How does a binder grip a surface crowded with negative charge? This site on a bacterial GNAT family acetyltransferase is a helix and a neighbouring strand rich in glutamates, with a few nonpolar side chains among them. Burying a carboxylate costs it its water, so a binder has to offer hydrogen bonds or opposite charges in return.

The target sequence is MKRIEDKDILPYNFFAYKGIYTGALGNMRYRIWRTGEKPDFILVACAWAGPMAYAYIPDEDKTTAEFEASEEGRLAAIEWLNEEYEKGSWEPKEH

The starting binder, a nanobody, is EVQLVESGGGVVQPGGSLRLSCVASRIGYNLDFTAWYRQTPGNQRDWLATISGSGKTIYADSVKGRFTVSRDNAKNTVYLQMNSLRPEDTALYYCRDLRRGYWGQGTLVTVSS

Predicted starting complex, target first:
């Protein structure tokens, strides 16, 4: 019954001011950030099997999705991370 | 390459209803997180609603209560039910696959008397 809840992730303004949020749900590590340029900002969510940090994981071992750069996009990203957690096996991978 | 295909647009009177459909162009490509947008001439695309693979929904405040996004996974189709339509809902409506960023070509909705 573990889930990422709305209150577990900082509000959209954190990302609008260049914040990068990283966290974990069990062994699934995740990173959320805003990228792009006005008016084409997007919010990106990424998940991978832990325990290593984002920078140590090859791109092929990461799964990502793009969302609106808004509070609604933040909520969609949270739901996406929860659904990815339920779909996948998040045991550590040997590299 | 996958494109999404919208259908169901048309001309409707104020207060009327329409249901839009979104499918993938490639057989075997399963829709996952899917969003609806609309665009009026000279403006950016406005996000309207998102539906998760499991059917959870999130709406923009501007359409909450009037529009409903839904899915039928057996048909691999996402829908936008639009009720109580107003002239300001006139726009080109797009669906987008959020996992891969694919867009559809748009379907035109015109609300006028």
């Amino acid at each position: 019954m573990k889930r990422i809840e709305d209150k577990d992730i900082l509000p959209y303004n954190f990302f609008a001011y260049k914040g990068i949020y990283t966290g974990a749900l069990g062994n699934m590590r995740y990173r959320i950030w805003r990228t792009g340029e006005k008016p084409d900002f997007i919010l990106v969510a990424c998940a991978w099997a832990g325990p290593m940090a984002y920078a140590y994981i090859p791109d092929e071992d990461k799964t990502t999705a793009e969302f609106e750069a808004s509070e609604e996009g933040r909520l969609a990203a949270i739901e996406w991370l929860n659904e990815e957690y339920e779909k996948g096996s998040w045991e550590p991978k040997e590299h | 390459e996958v494109q999404l295909v919208e259908s169901g647009g048309g001309v409707v009177q104020p207060g009327g209803s329409l249901r839009l459909s979104c499918v993938a162009s490639r057989i075997g490509y399963n829709l996952d997180f899917t969003a609806w947008y609309r665009q009026t001439p000279g403006n950016q695309r406005d996000w309207l609603a998102t539906i998760s693979g499991s059917g959870k929904t999130i709406y923009a405040d501007s359409v909450k209560g009037r529009f409903t996004v839904s899915r039928d996974n057996a048909k691999n189709t996402v829908y936008l039910q639009m009720n109580s339509l107003r002239p300001e809902d006139t726009a080109l409506y797009y669906c987008r696959d959020l996992r891969r960023g694919y867009w559809g070509q748009g379907t035109l909705v015109t609300v006028s008397s």

Residues are numbered sequentially along each chain, without an antibody numbering scheme. All structures and outcomes here are computed predictions, untested by experiment. Each step mutates the template, meaning the best design so far.

How do F33Q and L98F alter the way the binder recognises the target? Binder F33 rests against target F67, E79, W80 and E83, while L98 touches target F67 and forms a backbone hydrogen bond with E66. Predicted recognition worsens greatly, and no reliable pose emerges. Both mutations may disturb the nonpolar contact around F67.

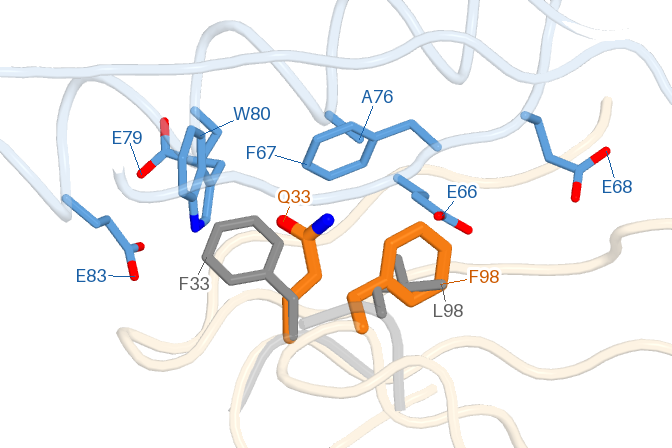
F33Q and L98F near target F67 and W80, with old side chains gray, new ones orange and target residues blue. Throughout, dashed lines are the polar contacts of just the one model drawn; the text follows the consensus of the predictions, so the two can differ.

Is the G53Y, I58T variant better, worse or the same as the template? The backbone of G53 hydrogen bonds to target E83, and I58 lies against target E72, L75 and A76. Worse, by prediction, with the pose uncertain. Tyrosine may crowd the loop, or threonine may cover the nonpolar patch less well.

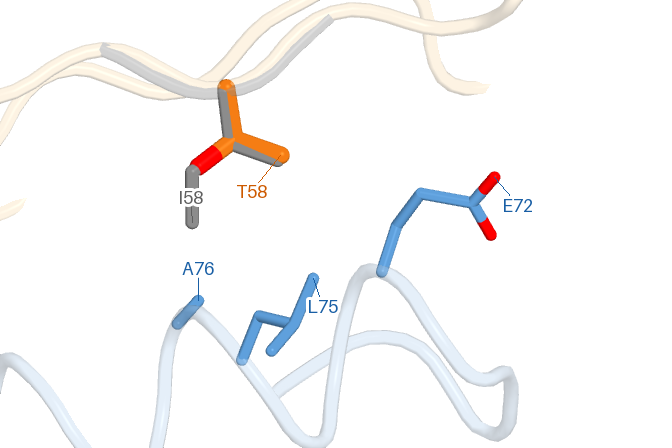
I58T beside target E72, L75 and A76.

Might S54R with L98K be expected to bind more poorly? S54 hydrogen bonds to target E83 through backbone and side chain, and L98 meets target E66 and F67. Yes, much poorer binding is expected, and the binder finds no dependable placement. Added positive charge is apparently not enough, perhaps because lysine replaces a leucine beside an aromatic ring.

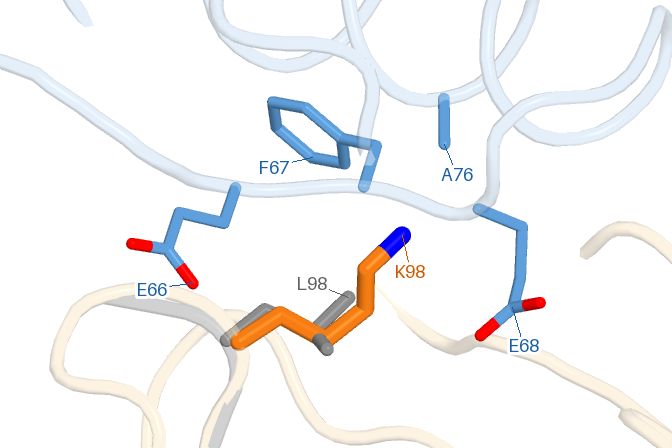
L98K beside target E66 and F67.

What do D32G and R99L do to binding? D32 pairs with target K87, though close to E83 and E84. R99, also near K87, hydrogen bonds to target T63, leans on W80 and pairs with E84. Predicted binding weakens sharply, with no trustworthy pose. Removing both salt bridges is a plausible cause.

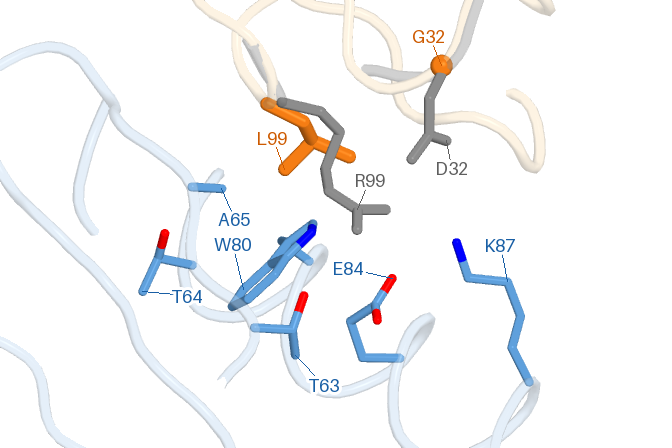
D32G and R99L near target W80, E84 and K87.

How do N30D and S54R change recognition? N30 has no lasting target contact, and S54 hydrogen bonds to target E83. Predicted recognition improves greatly, and this variant becomes the template. R54 keeps the backbone bond, lies against target E83 and E86, and forms a salt bridge with E86. That bridge probably helps, although D30, still without steady contact, could contribute indirectly. The result also points to L98K as the trouble in the earlier pairing.

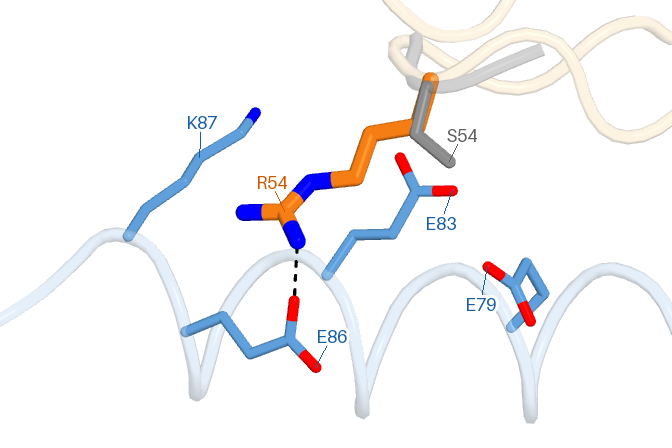
S54R beside target E83 and E86.

Does T34M with R54K leave the binder better, worse or the same? T34 makes no steady target contact, while R54 engages target E83 and E86. Better, in the prediction, so both mutations join the template. K54 keeps the salt bridge to E86 and the contacts with E83, but no longer rests against E86. M34 gains no steady partner, so the contacts do not explain the improvement.

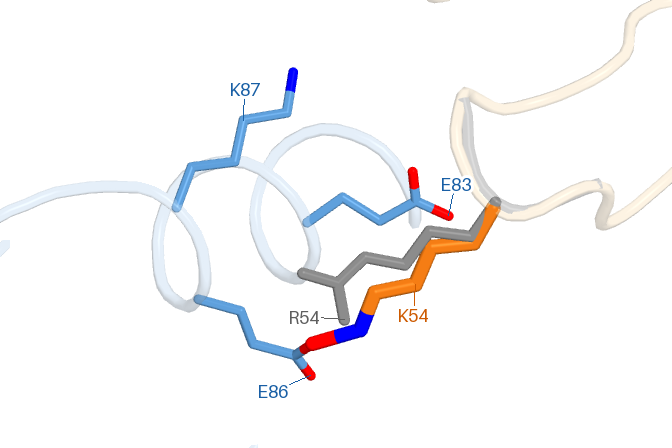
R54K near target E83, E86 and K87.

Would K56H and R99Y be expected to weaken binding? K56 lies along target E79 and forms a salt bridge with it, despite nearby target R3. In this template, R99 merely sits near the like charge of target K87. Yes, far weaker binding is expected, and no clear pose forms. Mostly neutral histidine probably cannot replace the bridge, and the binder loses positive charge at both positions.

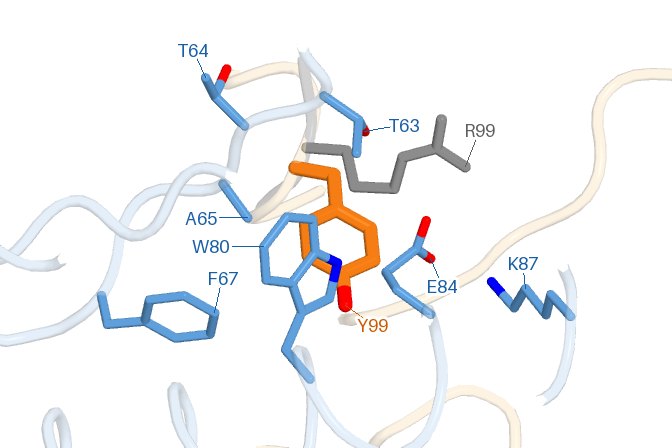
R99Y near target W80, E84 and K87.

What effect do F33L and Y59L have on binding? F33 sits among target F67, E79, W80 and E83, whereas Y59 only grazes target E72. Predicted binding falls steeply, leaving the pose unresolved. Leucine is nonpolar but may not fill the space of a flat ring, and Y59 could matter to the binder's own fold.

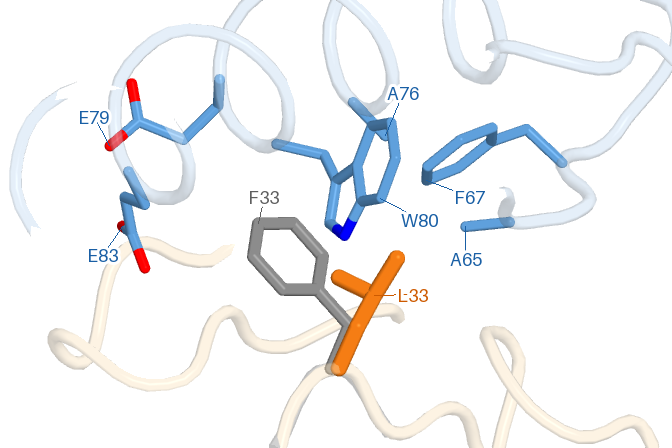
F33L beside target F67 and W80.

How is recognition altered by D32N and S52T? D32 pairs with target K87, and S52 hydrogen bonds to target E83. It is predicted to worsen greatly. T52 keeps the bond and presses against E83, but N32 has no steady contact. Binder F33 also loses target E79, and I58 loses target E72 and L75. The missing bridge or the added methyl group may shift the binder along the helix.

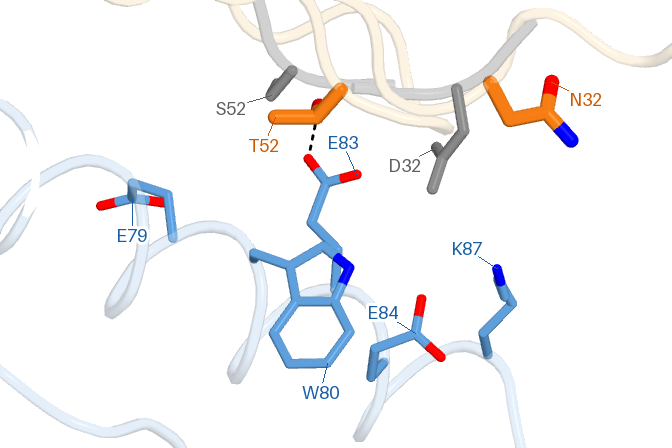
D32N and S52T near target E83, E84 and K87.

Is K56T with Y59D better than the template, worse or the same? K56 bridges to target E79, and Y59 brushes target E72. Far worse, as modelled. T56 still touches E79 and hydrogen bonds to it, while D59 has no lasting contact. A neutral bond may be a poor substitute for an ion pair, and aspartate adds negative charge near an acidic surface.

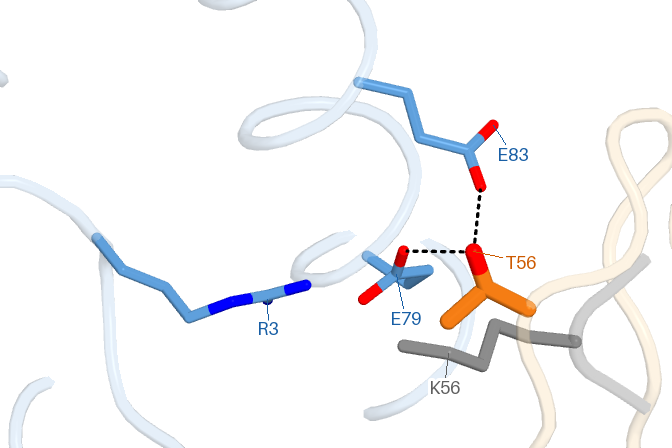
K56T near target R3, E79 and E83.

Might D32E and S52G make for poorer binding? D32 reaches target K87 from beside E83 and E84, and the S52 hydroxyl bonds to target E83. Yes, much poorer binding is expected, with no convincing pose. Glycine removes the hydroxyl, and the longer glutamate may push its charge toward the target's acids.

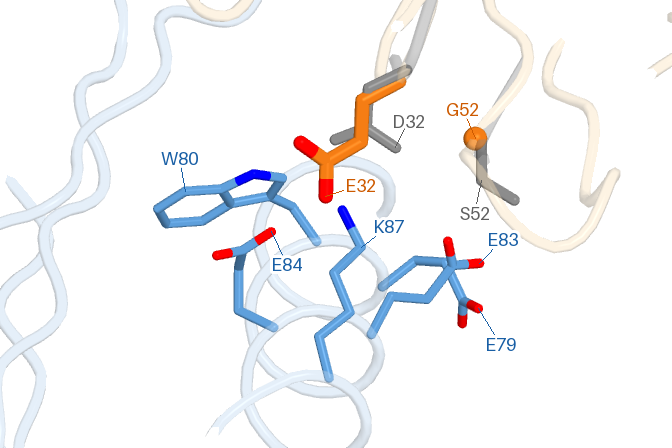
D32E and S52G near target E83, E84 and K87.

What do Y59N and R96I do to binding? Y59 has only a faint contact with target E72, while R96 forms a salt bridge with target E66. They greatly weaken predicted binding. The binder adopts another pose, where I96 just brushes target Y17 and N59 has no steady partner. The lost bridge may have helped set its orientation.

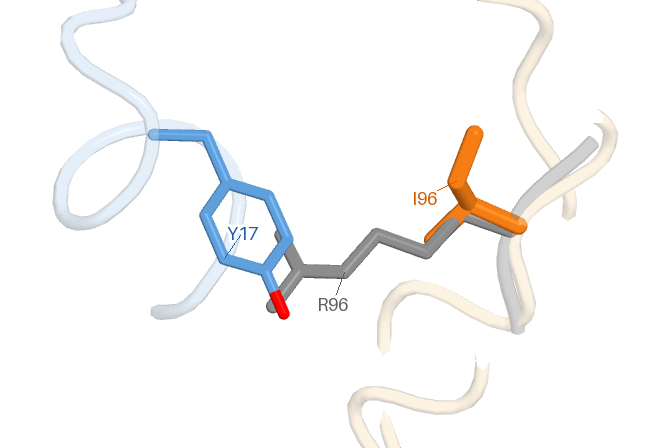
R96I near target Y17.

How does the pair K56L and L98R affect recognition? K56 pairs with target E79, and L98 meets target E66 and F67. Predicted recognition becomes far worse. The binder settles differently, with R98 bridging to target D40 and E66 and L56 making no steady contact. The new bridges seemingly cannot make up for the original contacts.

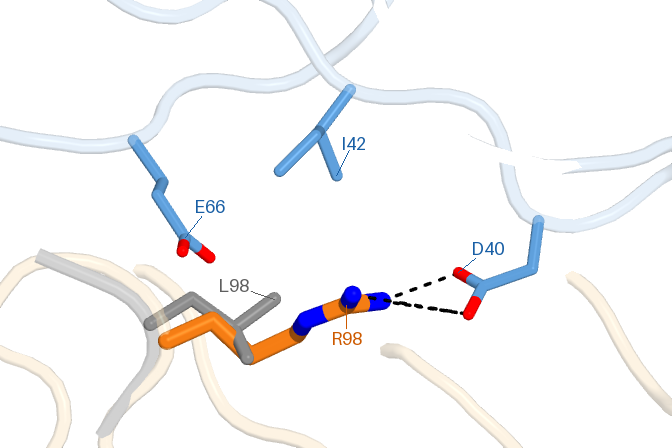
L98R near target D40, I42 and E66.

Does F33H with L98I come out better, worse or the same? Both original residues touch target F67, and F33 also reaches W80. Much worse, by prediction, and without a reliable pose. Histidine is smaller and more polar than phenylalanine, and isoleucine branches closer to the backbone than leucine, so this patch may demand a precise fit.

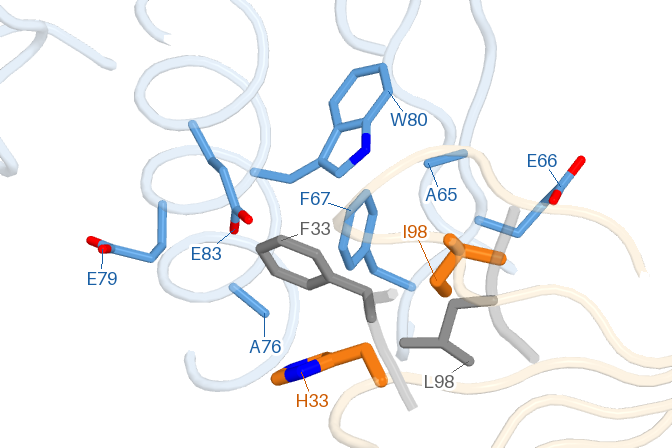
F33H and L98I around target E66, F67 and W80.

Should the F33R, K54R variant be expected to bind less well? F33 lies against the target's aromatic pair, and K54 bridges to target E86. Yes, far less well in the prediction, and its placement is uncertain. Arginine has already been tolerated at 54, so the likelier cause is F33R, which brings a charge to F67 and W80.

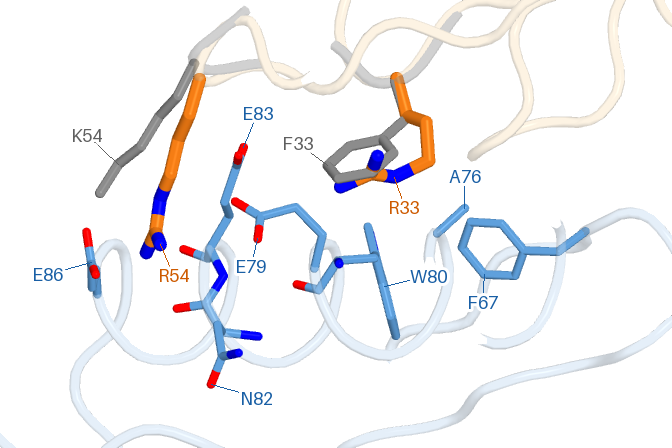
F33R and K54R near target F67, W80, E83 and E86.

What happens to binding with S52H and R99T? S52 hydrogen bonds to target E83, and R99 lies near target K87. Predicted binding drops sharply, with no settled pose. Histidine may be too bulky beside E83. R99's contacts suggest no cost to replacing it, though its charge may help at longer range.

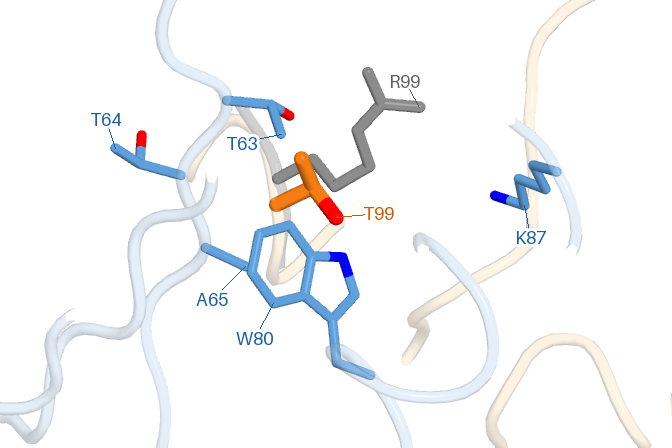
R99T near target T63, W80 and K87.

The best design overall carries N30D, T34M and S54K. It is predicted to bind far better than the start, with moderate confidence in the modelled interface.

Its sequence is EVQLVESGGGVVQPGGSLRLSCVASRIGYDLDFMAWYRQTPGNQRDWLATISGKGKTIYADSVKGRFTVSRDNAKNTVYLQMNSLRPEDTALYYCRDLRRGYWGQGTLVTVSS

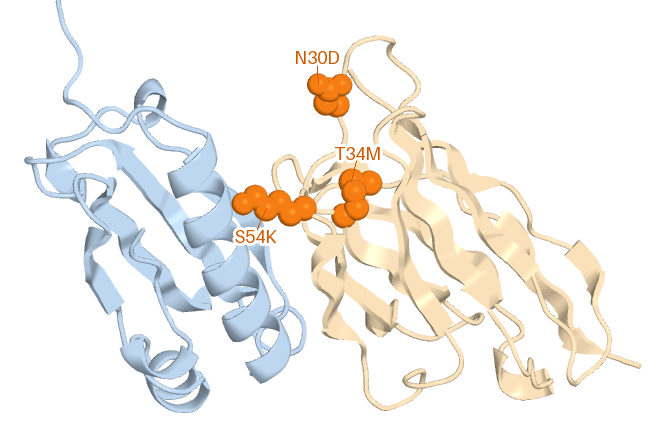
The final complex, with the target pale blue, the binder pale orange and side chains that differ from the start as orange spheres.

So what does this target want? The predictions favor a nonpolar centre ringed by well-placed charges. On the binder, that means phenylalanine at 33 against target F67 and W80, leucine at 98 beside F67, and isoleucine at 58 over L75 and A76. Around these, they favor lysine or arginine at 54 for target E86, K56 for E79, R96 for E66 and D32 for K87. Small residues at 52 and 53 hydrogen bond to target E83, while framework Y37, Q44 and W47 meet target E68, P39 and E72.

The predictions argue against reshaping or charging the nonpolar centre, removing the template's salt bridges, and adding bulk at 52 or 53. Y59 and R99 also seem worth keeping despite their sparse contacts. Because the mutations come in pairs, each single preference remains an inference.